The target is a DUF72 domain-containing protein from a Chloroflexota bacterium.

Target sequence: MLPDDRLAVEFRNATWMSERNRAETLSFLGEHGLIYVSVDEPQGFPSSIPPVAAVTNDALAIVRFHGRNAENWKKPGLTAAERFDYSYKKKELEEWLPKIREMAERAKEIHLLMNNCYGDKAVNNAAELAKLLD

Starting nanobody, numbered sequentially along the chain: DVQLVESGGGLVQPGGSLRLSCAASESISPGSMMAWYRQGPGEQRELVAVITPKKILIYADSVKGRFTISRDNAKNMVYLLMSNLRPEDTAVYYCNRARKGPWGQGTQVTVSS

Co-folded model of the target and the binder:
Amino acid sequence: MLPDDRLAVEFRNATWMSERNRAETLSFLGEHGLIYVSVDEPQGFPSSIPPVAAVTNDALAIVRFHGRNAENWKKPGLTAAERFDYSYKKKELEEWLPKIREMAERAKEIHLLMNNCYGDKAVNNAAELAKLLD
Amino acid sequence: DVQLVESGGGLVQPGGSLRLSCAASESISPGSMMAWYRQGPGEQRELVAVITPKKILIYADSVKGRFTISRDNAKNMVYLLMSNLRPEDTAVYYCNRARKGPWGQGTQVTVSS
Repeated sequence: MLPDDRLAVEFRNATWMSERNRAETLSFLGEHGLIYVSVDEPQGFPSSIPPVAAVTNDALAIVRFHGRNAENWKKPGLTAAERFDYSYKKKELEEWLPKIREMAERAKEIHLLMNNCYGDKAVNNAAELAKLLD
Repeated sequence: DVQLVESGGGLVQPGGSLRLSCAASESISPGSMMAWYRQGPGEQRELVAVITPKKILIYADSVKGRFTISRDNAKNMVYLLMSNLRPEDTAVYYCNRARKGPWGQGTQVTVSS
């Protein structure tokens, strides 16, 4: 059951989660019960949020997987499917296992949102991730 | 051999709700992963939701906040609560143990005004 009044924040500017600003940003979200949306996405852009896993609300934690298609990240004229066209490798998903397990010790429920949606890539990666978490 | 039977589909107006059920012929292990998939007309089958034994839920981004997967091990049931339904949710919905295998008949959901 998801409470209707939960607010989740996904940042689009790397400055919010720079090493300098990270602790203050997460503390602010936690103080207000806001859910930090942890993300996996291409790195090296001003919009790129580092793949820091954090729990700022003990009822729910969220991780969103956008794929790592740096070539398409800022390309104009793409559909969402084309922009997020990426198939995660097993090792890339394995990077998230210790992070997700630590989040599970802090939050009552964890949602993993698959947004790498070209063809059947999200389906295959979700199944692989579920198997790895087993 | 566990048989999985989907039910609860139907015709509903946009904004409406449905609860789909997946009945198992025998006990589903609490350690089992269970999933819902859907296939719209002329479309590829896509993952909707996965429930794992460790309070970890996986959702397709397109259904976040609208669909909830749950399970009742005492009744050998898995559910998909769908709310705020949209025409693009129209599809045949399938329940499966989160590994691909033979698909059942599914249950049709039609969202139309």

All structures and binding effects described here are computed rather than measured.

Problem: What does P30A, in the binder's CDR1, do to binding?

Solution: It is predicted to be neutral. Neither proline nor alanine makes lasting contact with the target here, so the starting design stays.

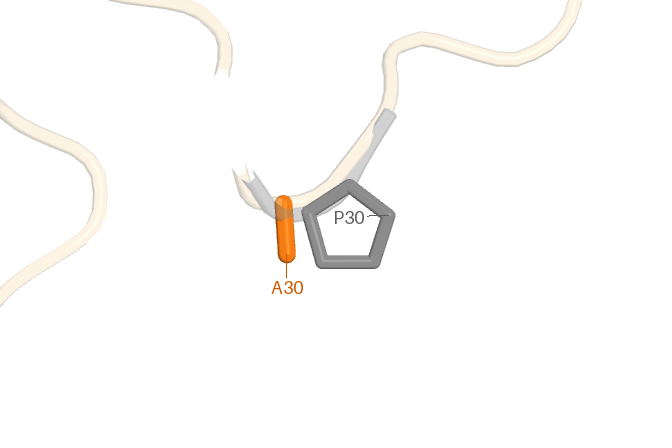
P30A, with no target residue close enough to draw; close-ups show old side chains in gray, new ones in orange and target residues in blue. The close-ups each come from a single predicted structure, whose polar contacts are dashed; the text follows the consensus of the predictions, so the two can differ.

Problem: How does the starting design fare with M33K in CDR1 plus T52V and K54P in CDR2?

Solution: The trio is predicted to be beneficial. Lys33 keeps methionine's contact with target Ala130 and trades contact with Lys131 for a salt bridge to Asp134. Nonpolar Val52 rests against Ala130, which threonine only grazed. Position 54 stays clear of the target, while binder Leu47 gains contact with target Ala126. Charge pairing and closer packing are plausible causes, though no mutation can be credited alone. All three carry forward into the best design so far.

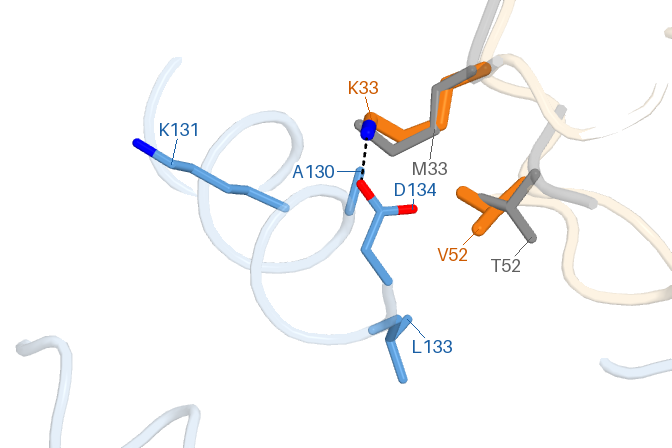
M33K and T52V beside target Ala130, Lys131, Leu133 and Asp134.

Problem: What follows from V52L, I56L and Y59R, all in CDR2?

Solution: They are predicted to be strongly deleterious, and the complex cannot be modelled reliably. Binder Val52 had touched target Ala130, Ile56 had met Ile110, Leu112 and Leu133, and Tyr59 had lain against His111 and Leu113. Altering so much packing may spoil the fit, but the responsible mutation is unknown.

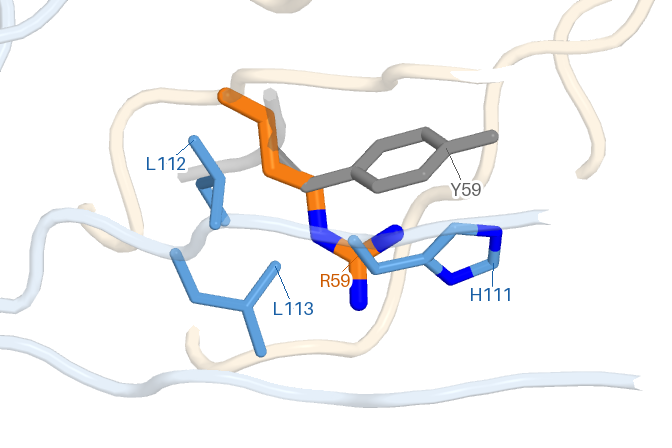
Y59R with target His111, Leu112 and Leu113.

Problem: What if Y59R comes with I56M and, in CDR3, R99G?

Solution: This set is expected to hurt badly. Binder Met56 retains only target Leu133 of isoleucine's partners. Arg59 keeps the backbone hydrogen bonds to target Leu112 and Met114 but loses His111. Gly99 gives up arginine's contact with target Val123 and hydrogen bond to Asn124. Contacts shift elsewhere too, so the blame cannot be divided.

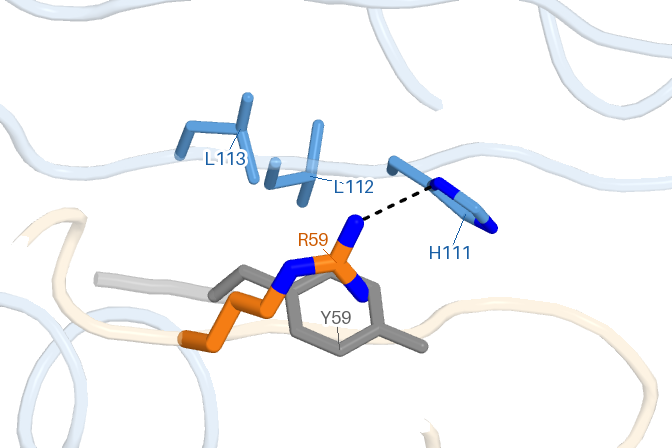
Y59R near target His111, Leu112 and Leu113.

Problem: Does the CDR2 mutation I58L matter?

Solution: It is predicted to diminish binding. The binder's leucine still meets target Leu112 and Met114, but exchanges Ala130 for Ala126 and Leu129. Both side chains are equally large and nonpolar, so shape probably matters: isoleucine, branched near the backbone, suits an extended strand.

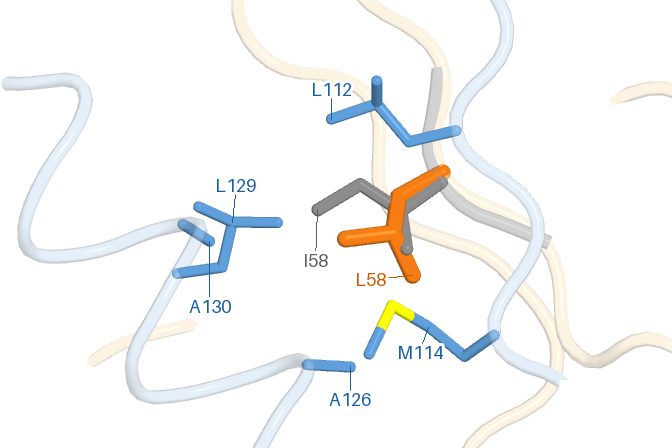
I58L among target Leu112, Met114, Ala126, Leu129 and Ala130.

Problem: How do K55Q and I56P in CDR2 fare alongside R99L?

Solution: Together they are predicted to be very harmful, leaving no dependable model of the complex. Binder Lys55 and Ile56 both lay against the target strand at Ile110, and Arg99 hydrogen-bonded to target Asn124. Proline may distort the binder's strand, though this round does not isolate it.

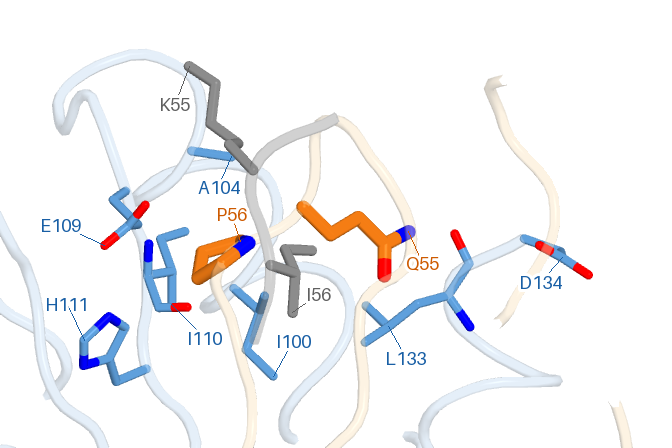
K55Q and I56P overlaid on the earlier design's pose, with target residues including Ala104, Ile110 and Leu133.

Problem: What is the effect of A98L in CDR3?

Solution: It is predicted to boost binding. The binder's alanine made no lasting contact, whereas leucine reaches Ala130 on a target helix. Covering this nonpolar spot probably outweighs binder Leu47 losing touch with target Ala126. A98L joins the best design so far.

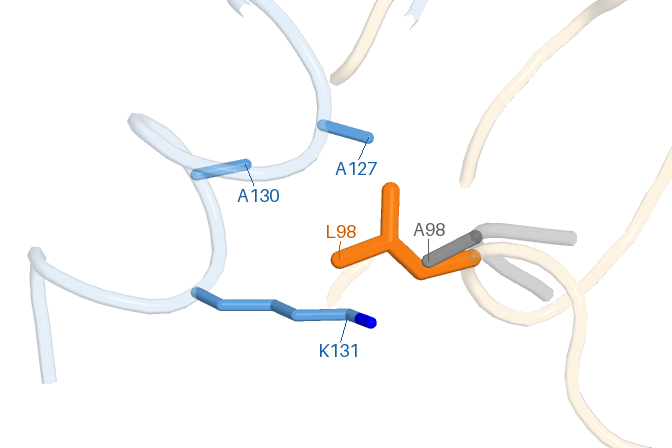
A98L facing target Ala127, Ala130 and Lys131.

Problem: What happens with K55W in CDR2?

Solution: It is expected to hurt. The binder's lysine side chain hydrogen-bonds to the backbone of target Ala104 and Ala107, at the end of a helix. Tryptophan lies against target Lys108 and Glu109 and keeps the backbone pairing with Ile110, but loses both side-chain bonds, which likely explains the cost.

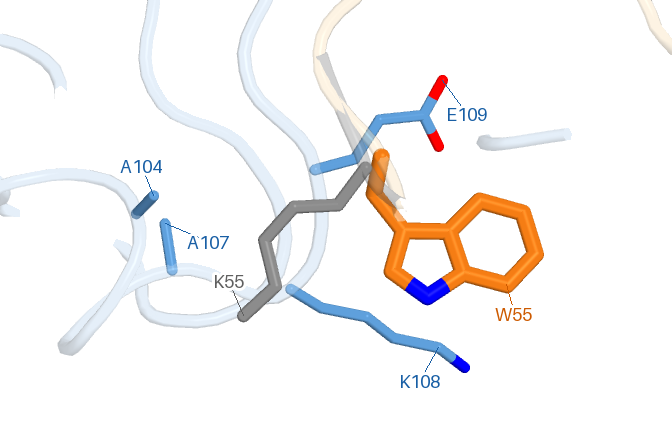
K55W with target Ala104, Ala107, Lys108 and Glu109.

Problem: How does L98W compare with the best design so far?

Solution: It is predicted to be deleterious, even though the binder's tryptophan touches target Ala127 as well as Ala130. The contacts do not explain this, but the rigid ring may be too bulky.

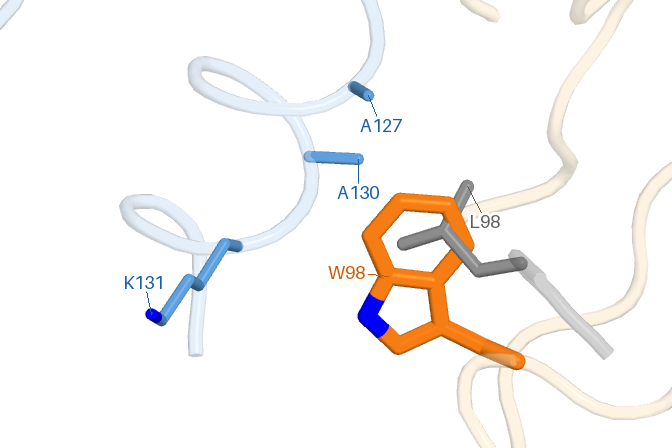
L98W beside target Ala127, Ala130 and Lys131.

Problem: What does K55Q do on its own?

Solution: It is predicted to be harmless. The binder's glutamine loses contact with target Lys108 but preserves the hydrogen bonds to Ala104 and Ala107. A flexible donor apparently suffices, even without charge. This also points toward I56P, R99L or the combination as the earlier trio's trouble. With no gain, lysine stays.

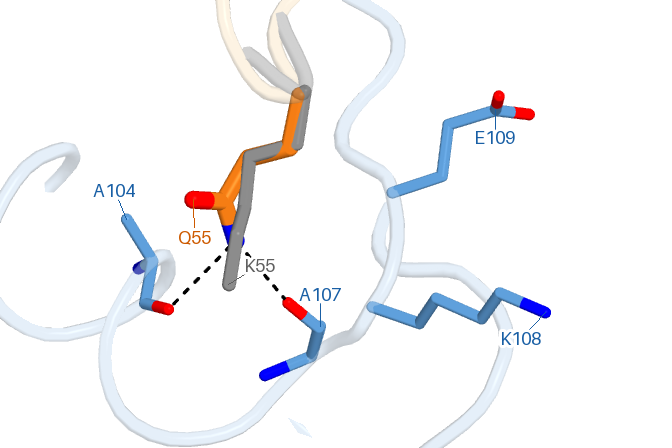
K55Q with target Ala104, Ala107, Lys108 and Glu109.

Problem: What comes of K33Y in CDR1?

Solution: It is predicted to diminish binding sharply. Like lysine, the binder's tyrosine hydrogen-bonds to the backbone of target Ala130. It also touches Lys131 and Asp134, but cannot form the salt bridge, and binder Leu98 loses contact with Ala130. Both the missing charge and the added bulk may contribute.

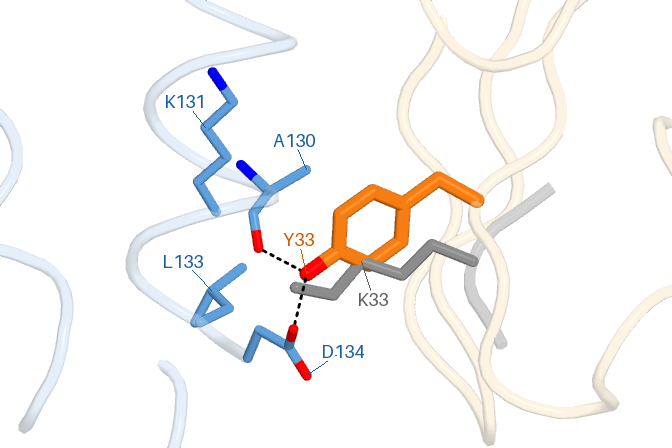
K33Y beside target Ala130, Lys131, Leu133 and Asp134.

Problem: Does L98I change anything?

Solution: It is predicted to be neutral. The binder's isoleucine holds on to target Ala130 and adds Lys131, suggesting that either medium-sized aliphatic residue fits. Leucine is retained.

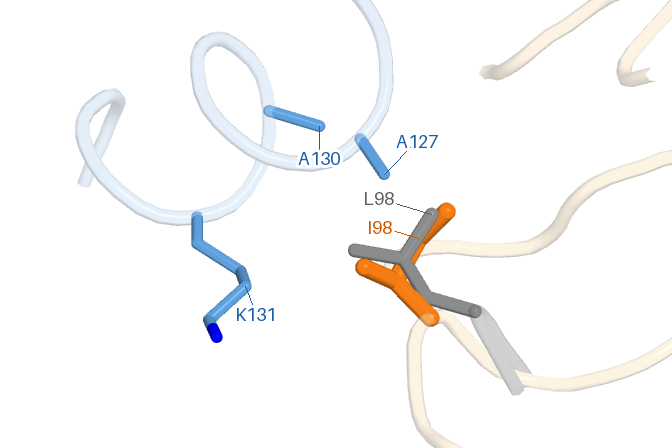
L98I facing target Ala127, Ala130 and Lys131.

Problem: How does L57V in CDR2 fare?

Solution: It is expected to make little difference. The binder's valine loses target Glu109 but keeps His111 and the backbone hydrogen bonds to Ile110 and Leu112, while binder Ile58 gains target Leu129. The backbone seems to matter more here than side-chain length. Leucine stays.

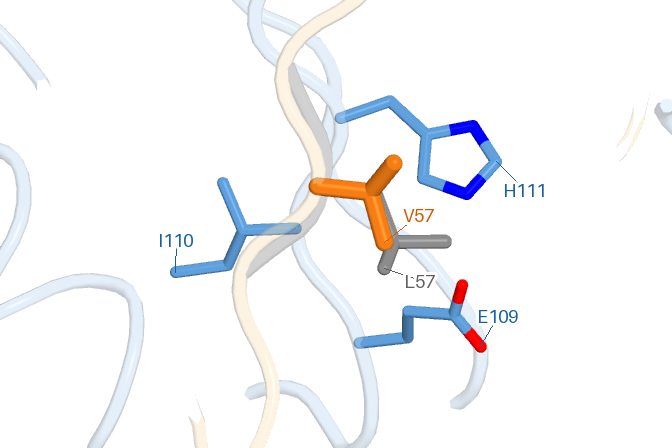
L57V along target Glu109, Ile110 and His111.

Problem: What is the effect of K55Y?

Solution: It is predicted to be harmful. The binder's tyrosine keeps only the backbone pairing with target Ile110, although binder Leu47 regains target Ala126. The hydroxyl could donate a hydrogen bond, but the stiff ring probably cannot position it as lysine positions its amine.

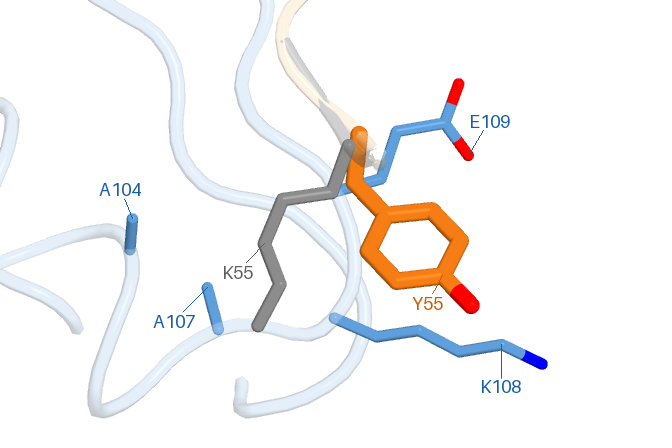
K55Y with target Ala104, Ala107, Lys108 and Glu109.

Problem: What do L57P, I58V and L98M do together?

Solution: They are predicted to be severely deleterious, and the binder's placement becomes uncertain. Proline lacks the amide hydrogen that binder Leu57 offers when pairing with the target strand, making it a likely suspect. Valine also shortens a well-packed side chain and methionine replaces a partner of target Ala130, so the cause remains open.

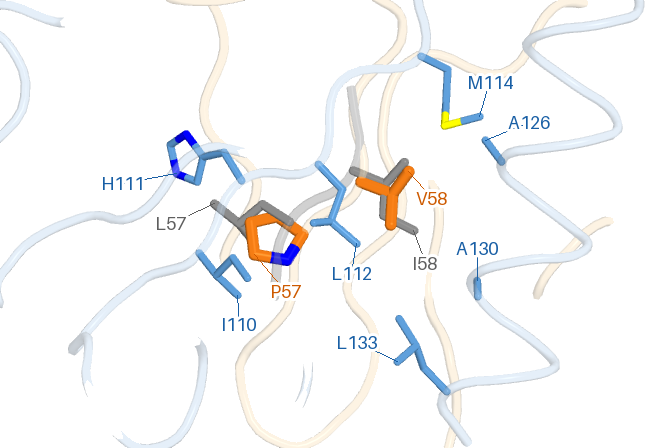
I58V and L57P with target residues including Ile110, Leu112, Met114 and Ala130.

Problem: What does K55F do to binding?

Solution: It is expected to hurt. The binder's phenylalanine touches target Lys108 and keeps the backbone pairing with Ile110, but its ring has no donor for Ala104 or Ala107. This fits the pattern of the other aromatic replacements.

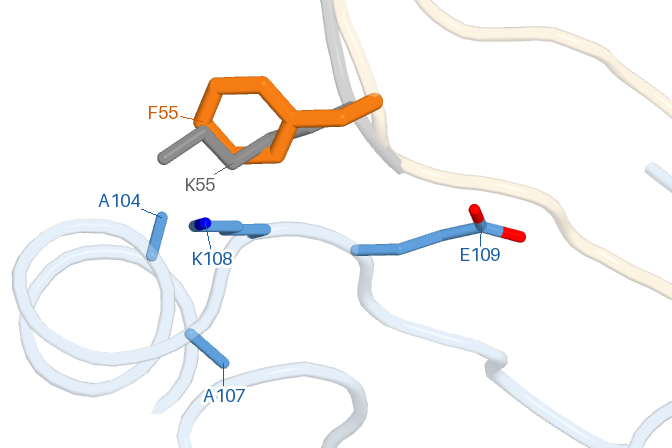
K55F with target Ala104, Ala107, Lys108 and Glu109.

Problem: What happens with Y59P in CDR2?

Solution: It is predicted to be neutral. The binder's proline still touches target Leu113 but loses His111 and the backbone bonds to Leu112 and Met114. Meanwhile, binder Lys55 swaps its bonds to target Ala104 and Ala107 for a salt bridge with Glu109, and binder Val50 meets target Ala130. These gains may offset the losses. Tyrosine is kept.

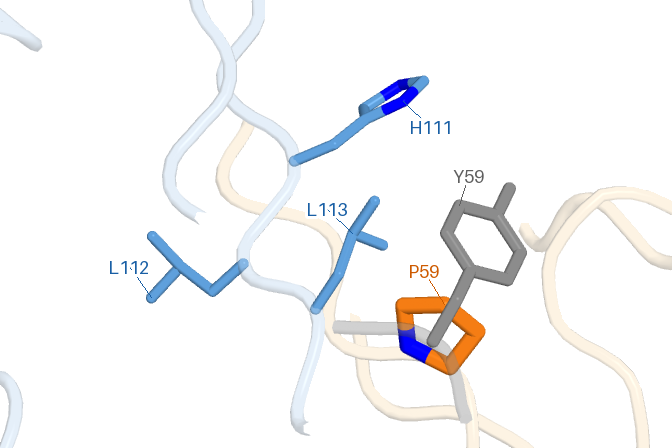
Y59P along target His111, Leu112 and Leu113.

Problem: How do K55L, I58Q and Y59M fare together?

Solution: They are expected to hurt greatly, and no trustworthy binding arrangement emerges. In the binder, Leu55 lacks a side-chain donor, Gln58 puts a polar group where isoleucine met target Leu112 and Met114, and Met59 removes the ring beside target His111. Any of these could contribute.

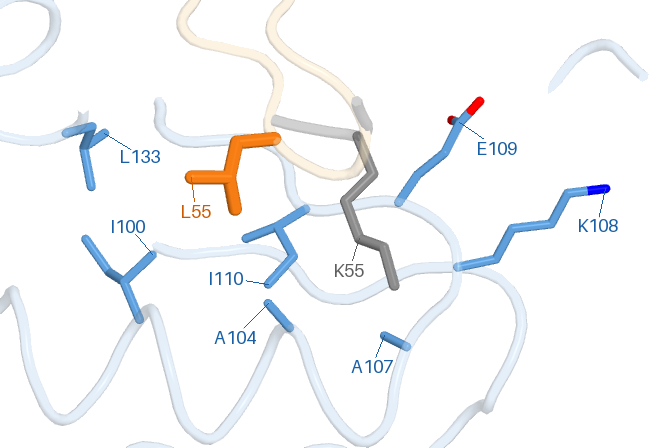
K55L with target residues including Ala104, Ala107, Lys108 and Ile110.

The best design overall carries M33K, T52V, K54P and A98L. It is predicted to bind far better than the starting nanobody, with a confidently modelled interface.

Final sequence: DVQLVESGGGLVQPGGSLRLSCAASESISPGSKMAWYRQGPGEQRELVAVIVPPKILIYADSVKGRFTISRDNAKNMVYLLMSNLRPEDTAVYYCNRLRKGPWGQGTQVTVSS

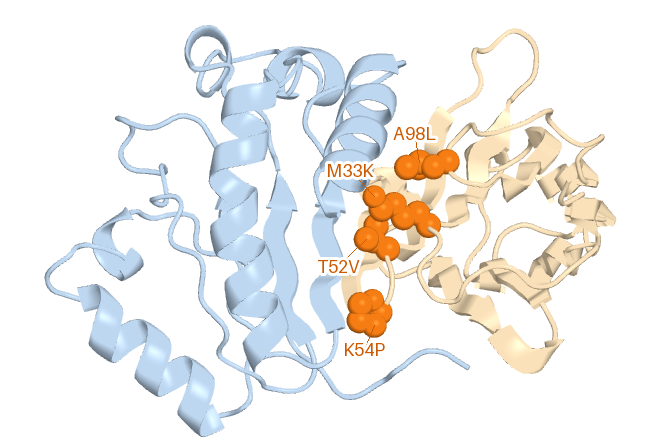
The final complex, with the target in pale blue, the binder in pale orange and the changed side chains as orange spheres.

The predictions favor a binder that pairs its backbone with the target stretch from Ile110 to Met114, here through binder positions 55, 57, 59 and 61, with binder Asp61 also forming a salt bridge to target Arg64. Along that stretch, they favor a flexible hydrogen-bond donor, lysine or glutamine, at binder position 55, and nonpolar Ile56 and Ile58 against the target's hydrophobic face around Leu112. Position 57 accepts leucine or valine.

Around target Ala130, they favor modest aliphatic side chains, as in the binder's Val52 and leucine or isoleucine at 98, with Lys33 supplying a positive charge for target Asp134.

They disfavor aromatic rings at binder position 55, tyrosine at 33, tryptophan at 98 and leucine at 58. Proline is tolerated at 59, but warrants caution at 56 and 57, where it appears only in combinations predicted to bind much more weakly.